Engineer: The target is a bacterial CBS domain-containing protein: MKTIKQLLKTKSSQIFSVPASTSVLDALHVMMEKNISALLIMESGQLLGIFTERDYARKIILQGKSSADTFLAEVMTGQPITISPDDHIEVCMEIMTNKHIRHLPVVNETGVIGMVSIGDVVKFIIEDQKLTISQLESYISS

The starting nanobody, numbered sequentially along its chain, is: EVQLVESGGGLVQAGGSLRLSCVASGITLINRPFAWYRQPPGNERDWVATILDDKTFYADSVKGRFTVSRDNAKNTLYLQMNSLEPEDTATYYCWDYQAGIWGQGTLVTVSS

Folding the sequences together gives this model.
Amino acid sequence: MKTIKQLLKTKSSQIFSVPASTSVLDALHVMMEKNISALLIMESGQLLGIFTERDYARKIILQGKSSADTFLAEVMTGQPITISPDDHIEVCMEIMTNKHIRHLPVVNETGVIGMVSIGDVVKFIIEDQKLTISQLESYISS
Amino acid sequence: EVQLVESGGGLVQAGGSLRLSCVASGITLINRPFAWYRQPPGNERDWVATILDDKTFYADSVKGRFTVSRDNAKNTLYLQMNSLEPEDTATYYCWDYQAGIWGQGTLVTVSS
């Protein structure tokens, strides 16, 4: 019943992206400055990929590569799975679980409109359950 | 280039059935999530069903009446719609979660 559109309304609408020519080091600085664990790679409004702290660990550190000399085009997850703002939360959770991913770009007809992490989903479900409990308690007490 | 082409829409009486098809090209269906959406006339697009591997999910309004399935050999996604109601009148679209694309849609009209 609850949708990704509703979840997006409860979080910041800011979308952080960089071009694929960005070095891994510069991408990490952006992620640190914005306090995010995943970064969208976009060019001219087109979503090209996603880069995560998990990618950094697996594709740079464990491979012995230099963050300054490696570029996102080389290590990003291209053609990432996306979701629609009209998708139900349970579909989003199933995709994340089944595909072993923690972040999903949200895309509509105009392009990328946001991103959802597994943490965002968990927080939304908890807050929605708290609101429901509060409303039922108020109804019973009236 | 990934393309999705819906077909099988038309005019049907209430209580009737239709089977919609979505033929994919440029990709295979295996290990790839897909959905059906619908847009009633003058309204926003609504989620209908999702298929991921062997798991299926349905909107409450269609649960028990609609069944999503796939035929990997034909690279085709299906939506079997039974016990159709006038409220099911809409243009139906398939959606590829990985390519982020919609099909062109196929119109279903359910008359009372």

Analyst: All structures here are modeled, so every effect on binding is a prediction, not a measurement.

Engineer: Is the binder variant Leu52Ile + Phe57Leu + Gln98Asn predicted to improve on the starting design?

Analyst: Yes, it is an improvement and becomes the current lead. In CDR2, Ile52 lies against the target's helical Glu94, Ile95 and Asn98, as leucine did. The smaller Leu57 still covers target Val91 and Glu94 but no longer reaches Glu90. In CDR3, the binder's Asn98 keeps both the hydrogen bond to target Gln79's backbone and the contact with Ile81. Aliphatic side chains may fit this helix well, but the contacts reveal no clear cause, and no single mutation can be credited.

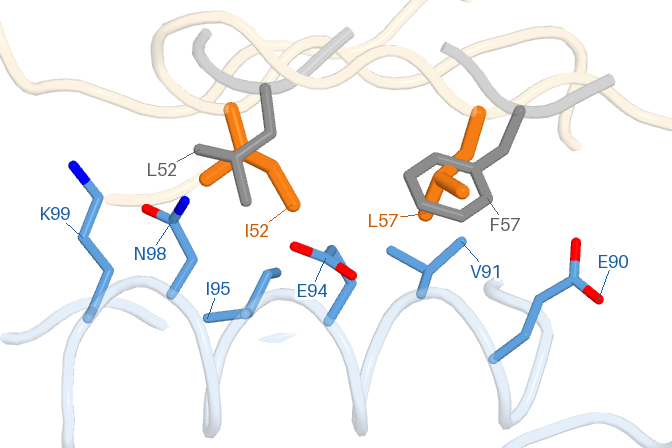
Leu52Ile and Phe57Leu beside target Glu90, Val91, Glu94, Ile95 and Asn98, with old side chains gray, new ones orange and target residues blue. Each close-up shows one of several predicted models, with close polar atoms joined by dashes; the discussion ignores those that don't recur across predictions.

Engineer: Would Ile52Leu + Tyr97Phe + Asn98Phe help or hurt the predicted interaction?

Analyst: Hurt, badly, leaving no reliable binding pose. Leu52 was tolerated at the start, so suspicion falls on CDR3. There, Tyr97 pairs its backbone with target Thr82, rests on Ile83 and Ile95, and hydrogen-bonds to Asp87. Phenylalanine lacks its hydroxyl, and at binder position 98 it also replaces a small amide with a ring that cannot make a side-chain hydrogen bond to target Gln79. Either change could be responsible.

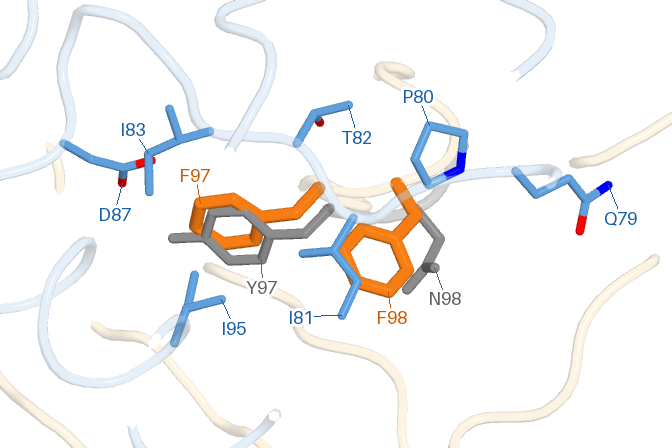
Tyr97Phe and Asn98Phe overlaid on the earlier pose, near target Gln79, Ile81, Thr82, Ile83 and Asp87.

Engineer: How does Pro33Met + Tyr97Val affect the computed favorability of binding?

Analyst: It drops steeply, and the complex can't be modeled with confidence. Pro33, in CDR1, only grazes target Ile81 and Lys99, but its rigid ring may help shape the loop. Valine at 97 is probably too short to fill tyrosine's place against target Ile83 and Ile95. The two effects can't be separated.

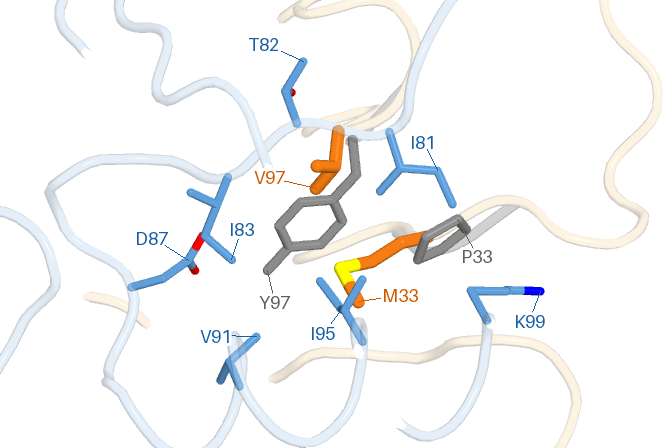
Pro33Met and Tyr97Val superimposed on the earlier pose, with target Ile81, Ile83, Asp87, Ile95 and Lys99.

Engineer: True or false: the Leu57Trp variant is expected to outperform the current lead.

Analyst: False, it underperforms by a wide margin, with no trustworthy pose. The binder's Leu57 sits against target Val91 and Glu94. Phenylalanine fitted there in the starting design, so a ring is acceptable, but tryptophan's larger double ring probably needs more room than this helix surface offers.

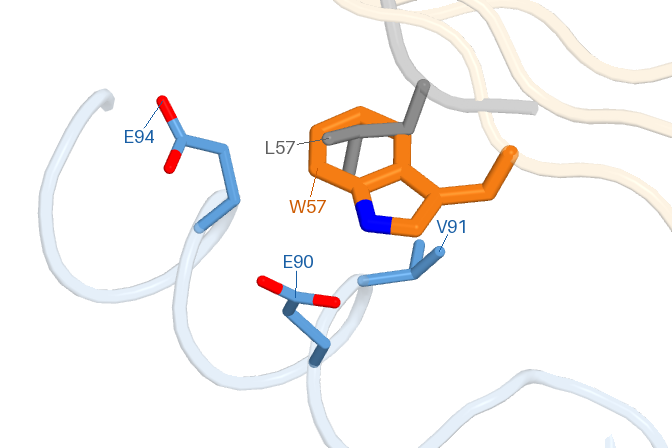
Leu57Trp next to target Glu90, Val91 and Glu94.

Engineer: Should I expect Gly100Pro to leave binding intact, or change it?

Analyst: Expect a change for the better, and this variant is now the current lead. Glycine at this CDR3 position hardly reaches target Thr82 and Val107, whereas proline packs against both. Its ring supplies nonpolar surface and restricts the backbone, which may also hold the loop in a shape suited to binding.

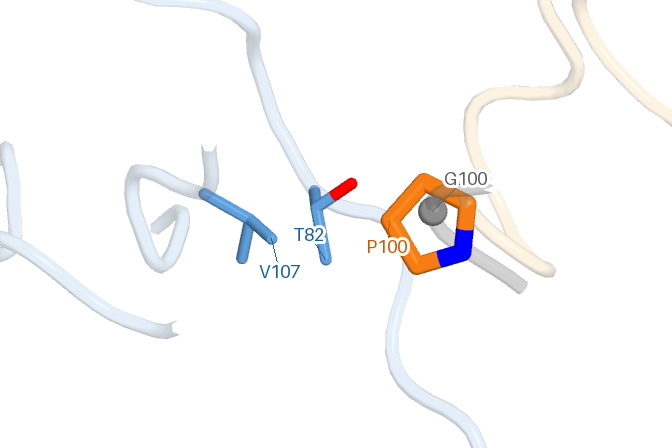
Gly100Pro with target Thr82 and Val107.

Engineer: Is Tyr97His + Asn98Gln a predicted improvement on the current lead?

Analyst: Yes, and both mutations carry forward. His97 preserves the backbone pairing with target Thr82 and the packing on Ile83 and Ile95. It gives up tyrosine's contact with Asp87, hydrogen bond included, but adds a side-chain hydrogen bond to Thr82's backbone. Gln98, the binder's original residue, meets target Gln79 and Ile81 just as asparagine did, and the binder's Trp95 gains contact with target Val107. A compact polar ring seems to suit this loop, though histidine's contribution isn't isolated.

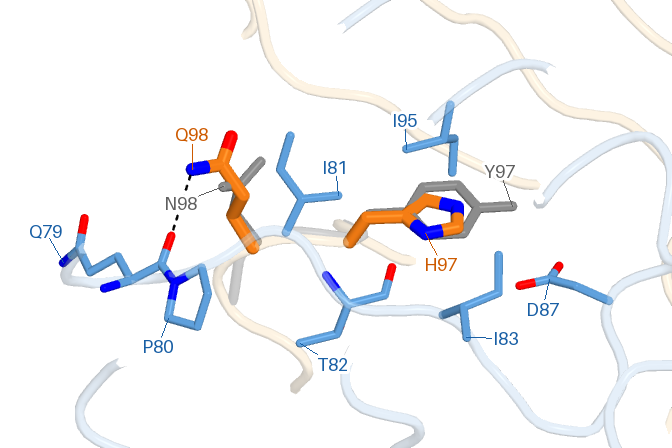
Tyr97His and Asn98Gln among target Gln79, Ile81, Thr82, Ile83, Asp87 and Ile95.

Engineer: Would Tyr58His help or hurt in the model?

Analyst: Neither, really, so the current lead stays. Tyr58, in CDR2, just brushes target Glu90, and histidine makes no consistent contact at all. There seems to be little to lose at this edge of the interface.

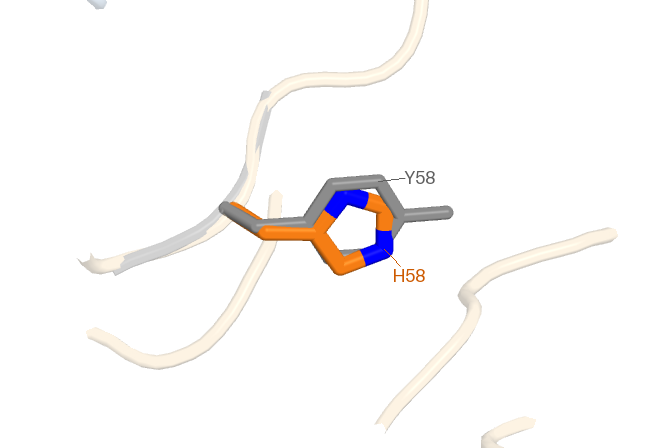
Tyr58His, with no target residue near enough to draw.

Engineer: What does Tyr58Asn do to the predicted favorability of binding?

Analyst: It is essentially unaffected, and tyrosine stays. Asparagine skims target Glu90 much as the ring did. Elsewhere, the binder's Lys55 gains a salt bridge to target Glu94, while its Trp95 loses contact with target Val107. Those shifts may offset each other or simply be minor.

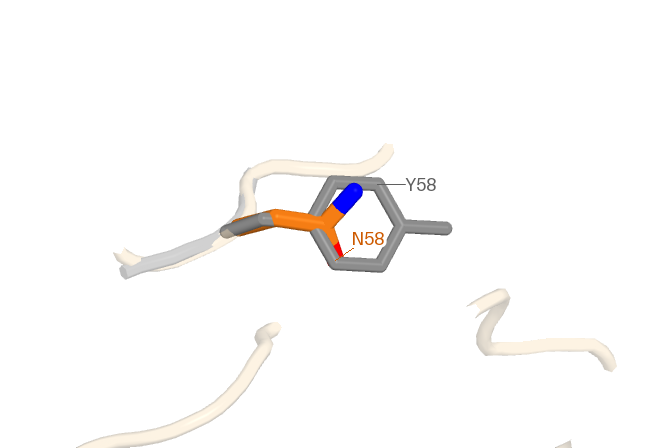
Tyr58Asn, shown without target residues because none lies close enough.

Engineer: True or false: Lys55Ile + His97Tyr + Pro100Trp would beat the current lead in predicted binding.

Analyst: False, it falls far behind and finds no convincing pose. Isoleucine removes a CDR2 positive charge beside target Glu94. Tyrosine would forfeit histidine's extra bond to target Thr82, although earlier designs accommodate it. Tryptophan puts a bulky group where proline fits against target Val107. Crowding there is plausible, but so is harm from the lost charge.

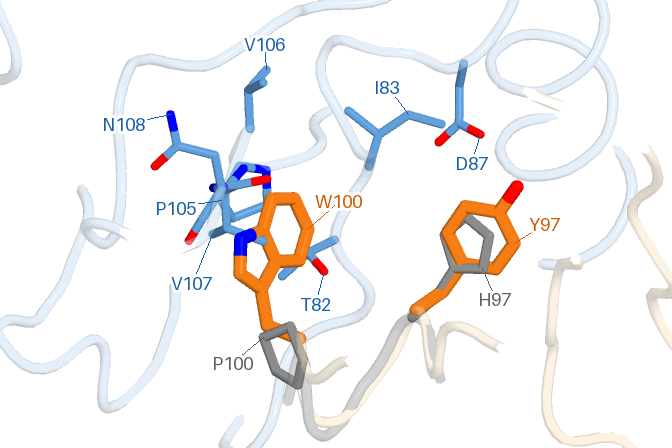
His97Tyr and Pro100Trp laid onto the earlier pose, near target Thr82, Ile83, Asp87 and Val107.

Engineer: Is Tyr58Phe expected to alter binding or leave it intact?

Analyst: Leave it intact, so the current lead is unchanged. Without the hydroxyl, the ring still makes only glancing contact with target Glu90. The salt bridge from binder Lys55 to target Glu94 reappears, again without a net gain. Position 58 evidently tolerates quite different side chains.

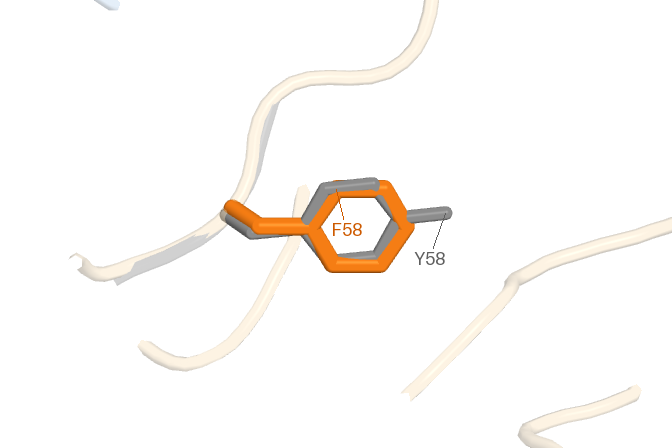
Tyr58Phe, with no target residue within drawing range.

Engineer: Do the predictions place Pro33Arg + His97Thr above the current lead?

Analyst: No, it is a large step backward. Arg33 trades proline's packing on target Ile81 and Lys99 for a salt bridge to Asp87, a hydrogen bond to Thr82's backbone and contact with Ile95. Thr97 still hydrogen-bonds to target Thr82 and touches Ile83, but loses the backbone-to-backbone pairing and its reach to Ile95. Other contacts go too: binder Asn31 with target Lys99, binder Ile52 with target Asn98, and binder Trp95 with target Ile83. The new charge pair apparently can't compensate for a fit loosened across all three CDRs.

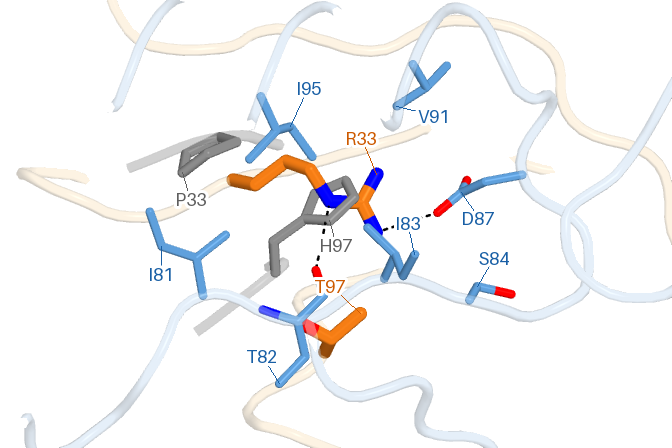
Pro33Arg and His97Thr with target Ile81, Thr82, Ile83, Asp87 and Ile95.

Engineer: Would Asn31Gly + Leu57Val help or hurt predicted binding?

Analyst: Neither, and they aren't carried forward. Position 31, in CDR1, hydrogen-bonds to target Lys99 through its backbone, which glycine can still do. The shorter Val57 loses target Glu94 and scarcely meets Val91, while binder Lys55 forms its salt bridge to Glu94. The packing at 57 is either modest in value or compensated here.

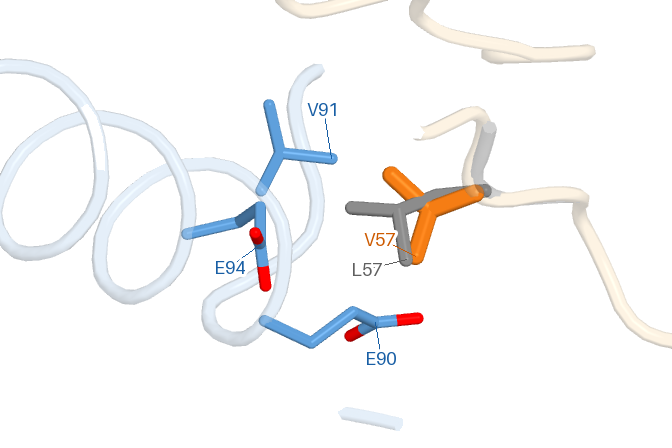
Leu57Val beside target Glu90, Val91 and Glu94.

Engineer: How does the modeled favorability of binding respond to Ile52Val + Leu57Tyr?

Analyst: It goes down. Valine, one carbon shorter, keeps target Glu94 and Asn98 but loses Ile95. Tyr57 touches and hydrogen-bonds to target Glu94 yet leaves Val91, and binder Lys55 no longer rests on Glu94. Together they give up contact with two hydrophobic residues on the helix, which probably costs more than the hydrogen bond returns.

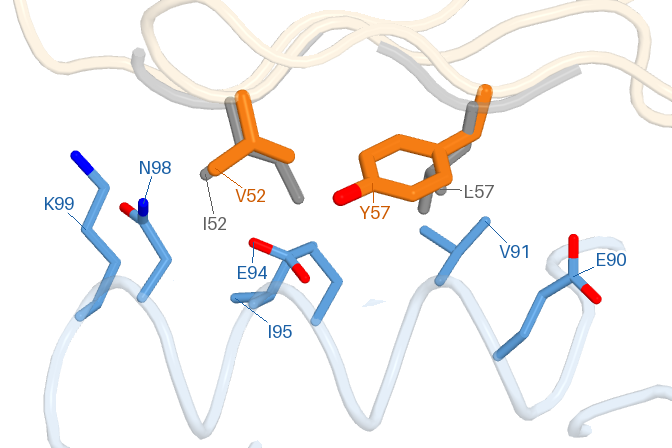
Ile52Val and Leu57Tyr along target Val91, Glu94, Ile95 and Asn98.

Engineer: True or false: Ile52Arg + Tyr58Asn + Trp95Thr is predicted to outperform the current lead.

Analyst: False, it does far worse, with no dependable pose. Asn58 was neutral alone, which points to the other mutations. Arginine brings a long, charged side chain to where isoleucine covers target Ile95, with Lys99 nearby. Threonine removes the large CDR3 ring that spans target Ile83, Ser84 and Val107. Either could undermine the nonpolar packing.

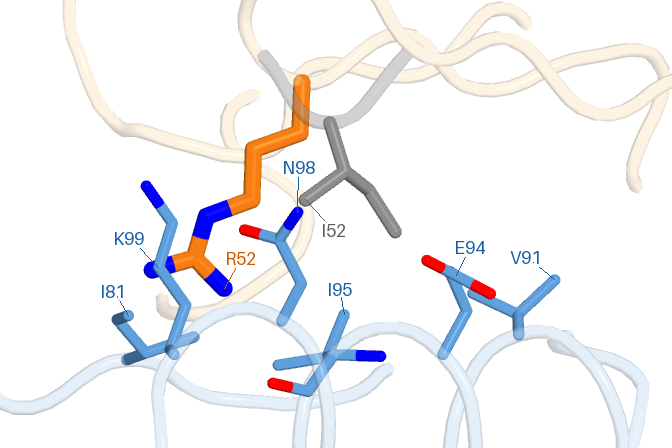
Ile52Arg placed on the earlier pose, facing target Glu94, Ile95, Asn98 and Lys99.

Engineer: Should I expect Asp53His + Leu57Phe + Pro100Ala to preserve binding or change it?

Analyst: Expect it to change greatly for the worse, as no credible pose emerges. Histidine removes the negative charge with which CDR2's Asp53 pairs with target Lys99. Alanine gives up the proline ring that rests on target Val107, and phenylalanine adds bulk beside Val91 and Glu94. The starting design binds in the model with Phe57 and no proline at 100, so the lost salt bridge is a reasonable suspect, though unproven.

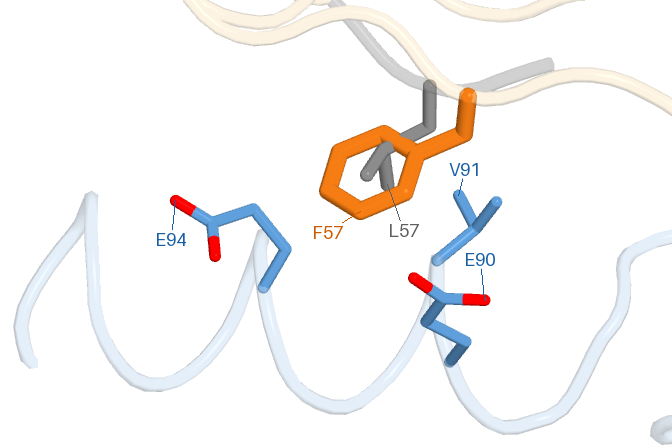
Leu57Phe near target Glu90, Val91 and Glu94.

Engineer: Which design comes out best overall?

Analyst: The one carrying Leu52Ile + Phe57Leu + Tyr97His + Gly100Pro, with position 98 back at glutamine. Its modeled interface is confident, and it is predicted to bind far better than the start: EVQLVESGGGLVQAGGSLRLSCVASGITLINRPFAWYRQPPGNERDWVATIIDDKTLYADSVKGRFTVSRDNAKNTLYLQMNSLEPEDTATYYCWDHQAPIWGQGTLVTVSS

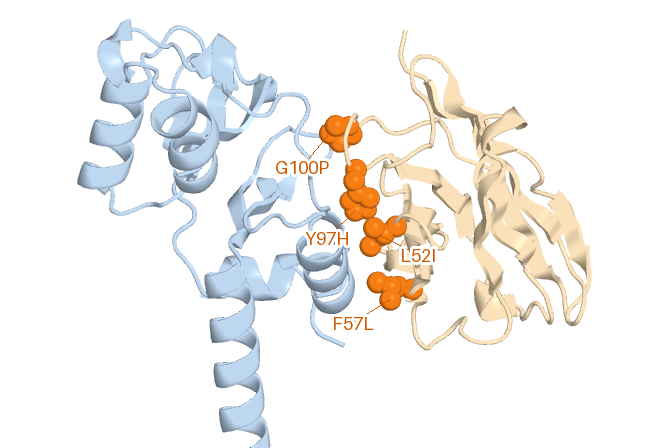
The whole final complex, with the target pale blue, the binder pale orange and side chains that differ from the start as orange spheres.

Engineer: What does this target want from a binder?

Analyst: The predictions favor a CDR3 fitted closely to the target's loop from Gln79 to Ser84. That means a polar ring at binder position 97, preferably histidine, bonding to target Thr82, and an amide at 98 for Gln79's backbone. Binder Trp95 and a compact, rigid Pro100 cover target Val107.

Against the target's helical Val91, Glu94 and Ile95, they favor medium aliphatic side chains, the binder's Ile52 and Leu57. Binder Pro33, Asp53 and the backbone at 31 surround target Lys99. The framework's contribution is never varied: Tyr37 hydrogen-bonds to target Asp87, Trp47 rests on His88 and Val91, Glu44 pairs with Lys5, and Arg45 with Asp86 and Glu109.

Binder position 58, and probably the side chain at 31, can vary. Tryptophan at 57 is the clearest thing to avoid. From combined mutations only, the predictions also discourage small residues at 95 or 97, bulk at 33, 98 or 100, arginine at 52, removing the charges at 53 or 55, and trading hydrophobic packing for a new polar contact.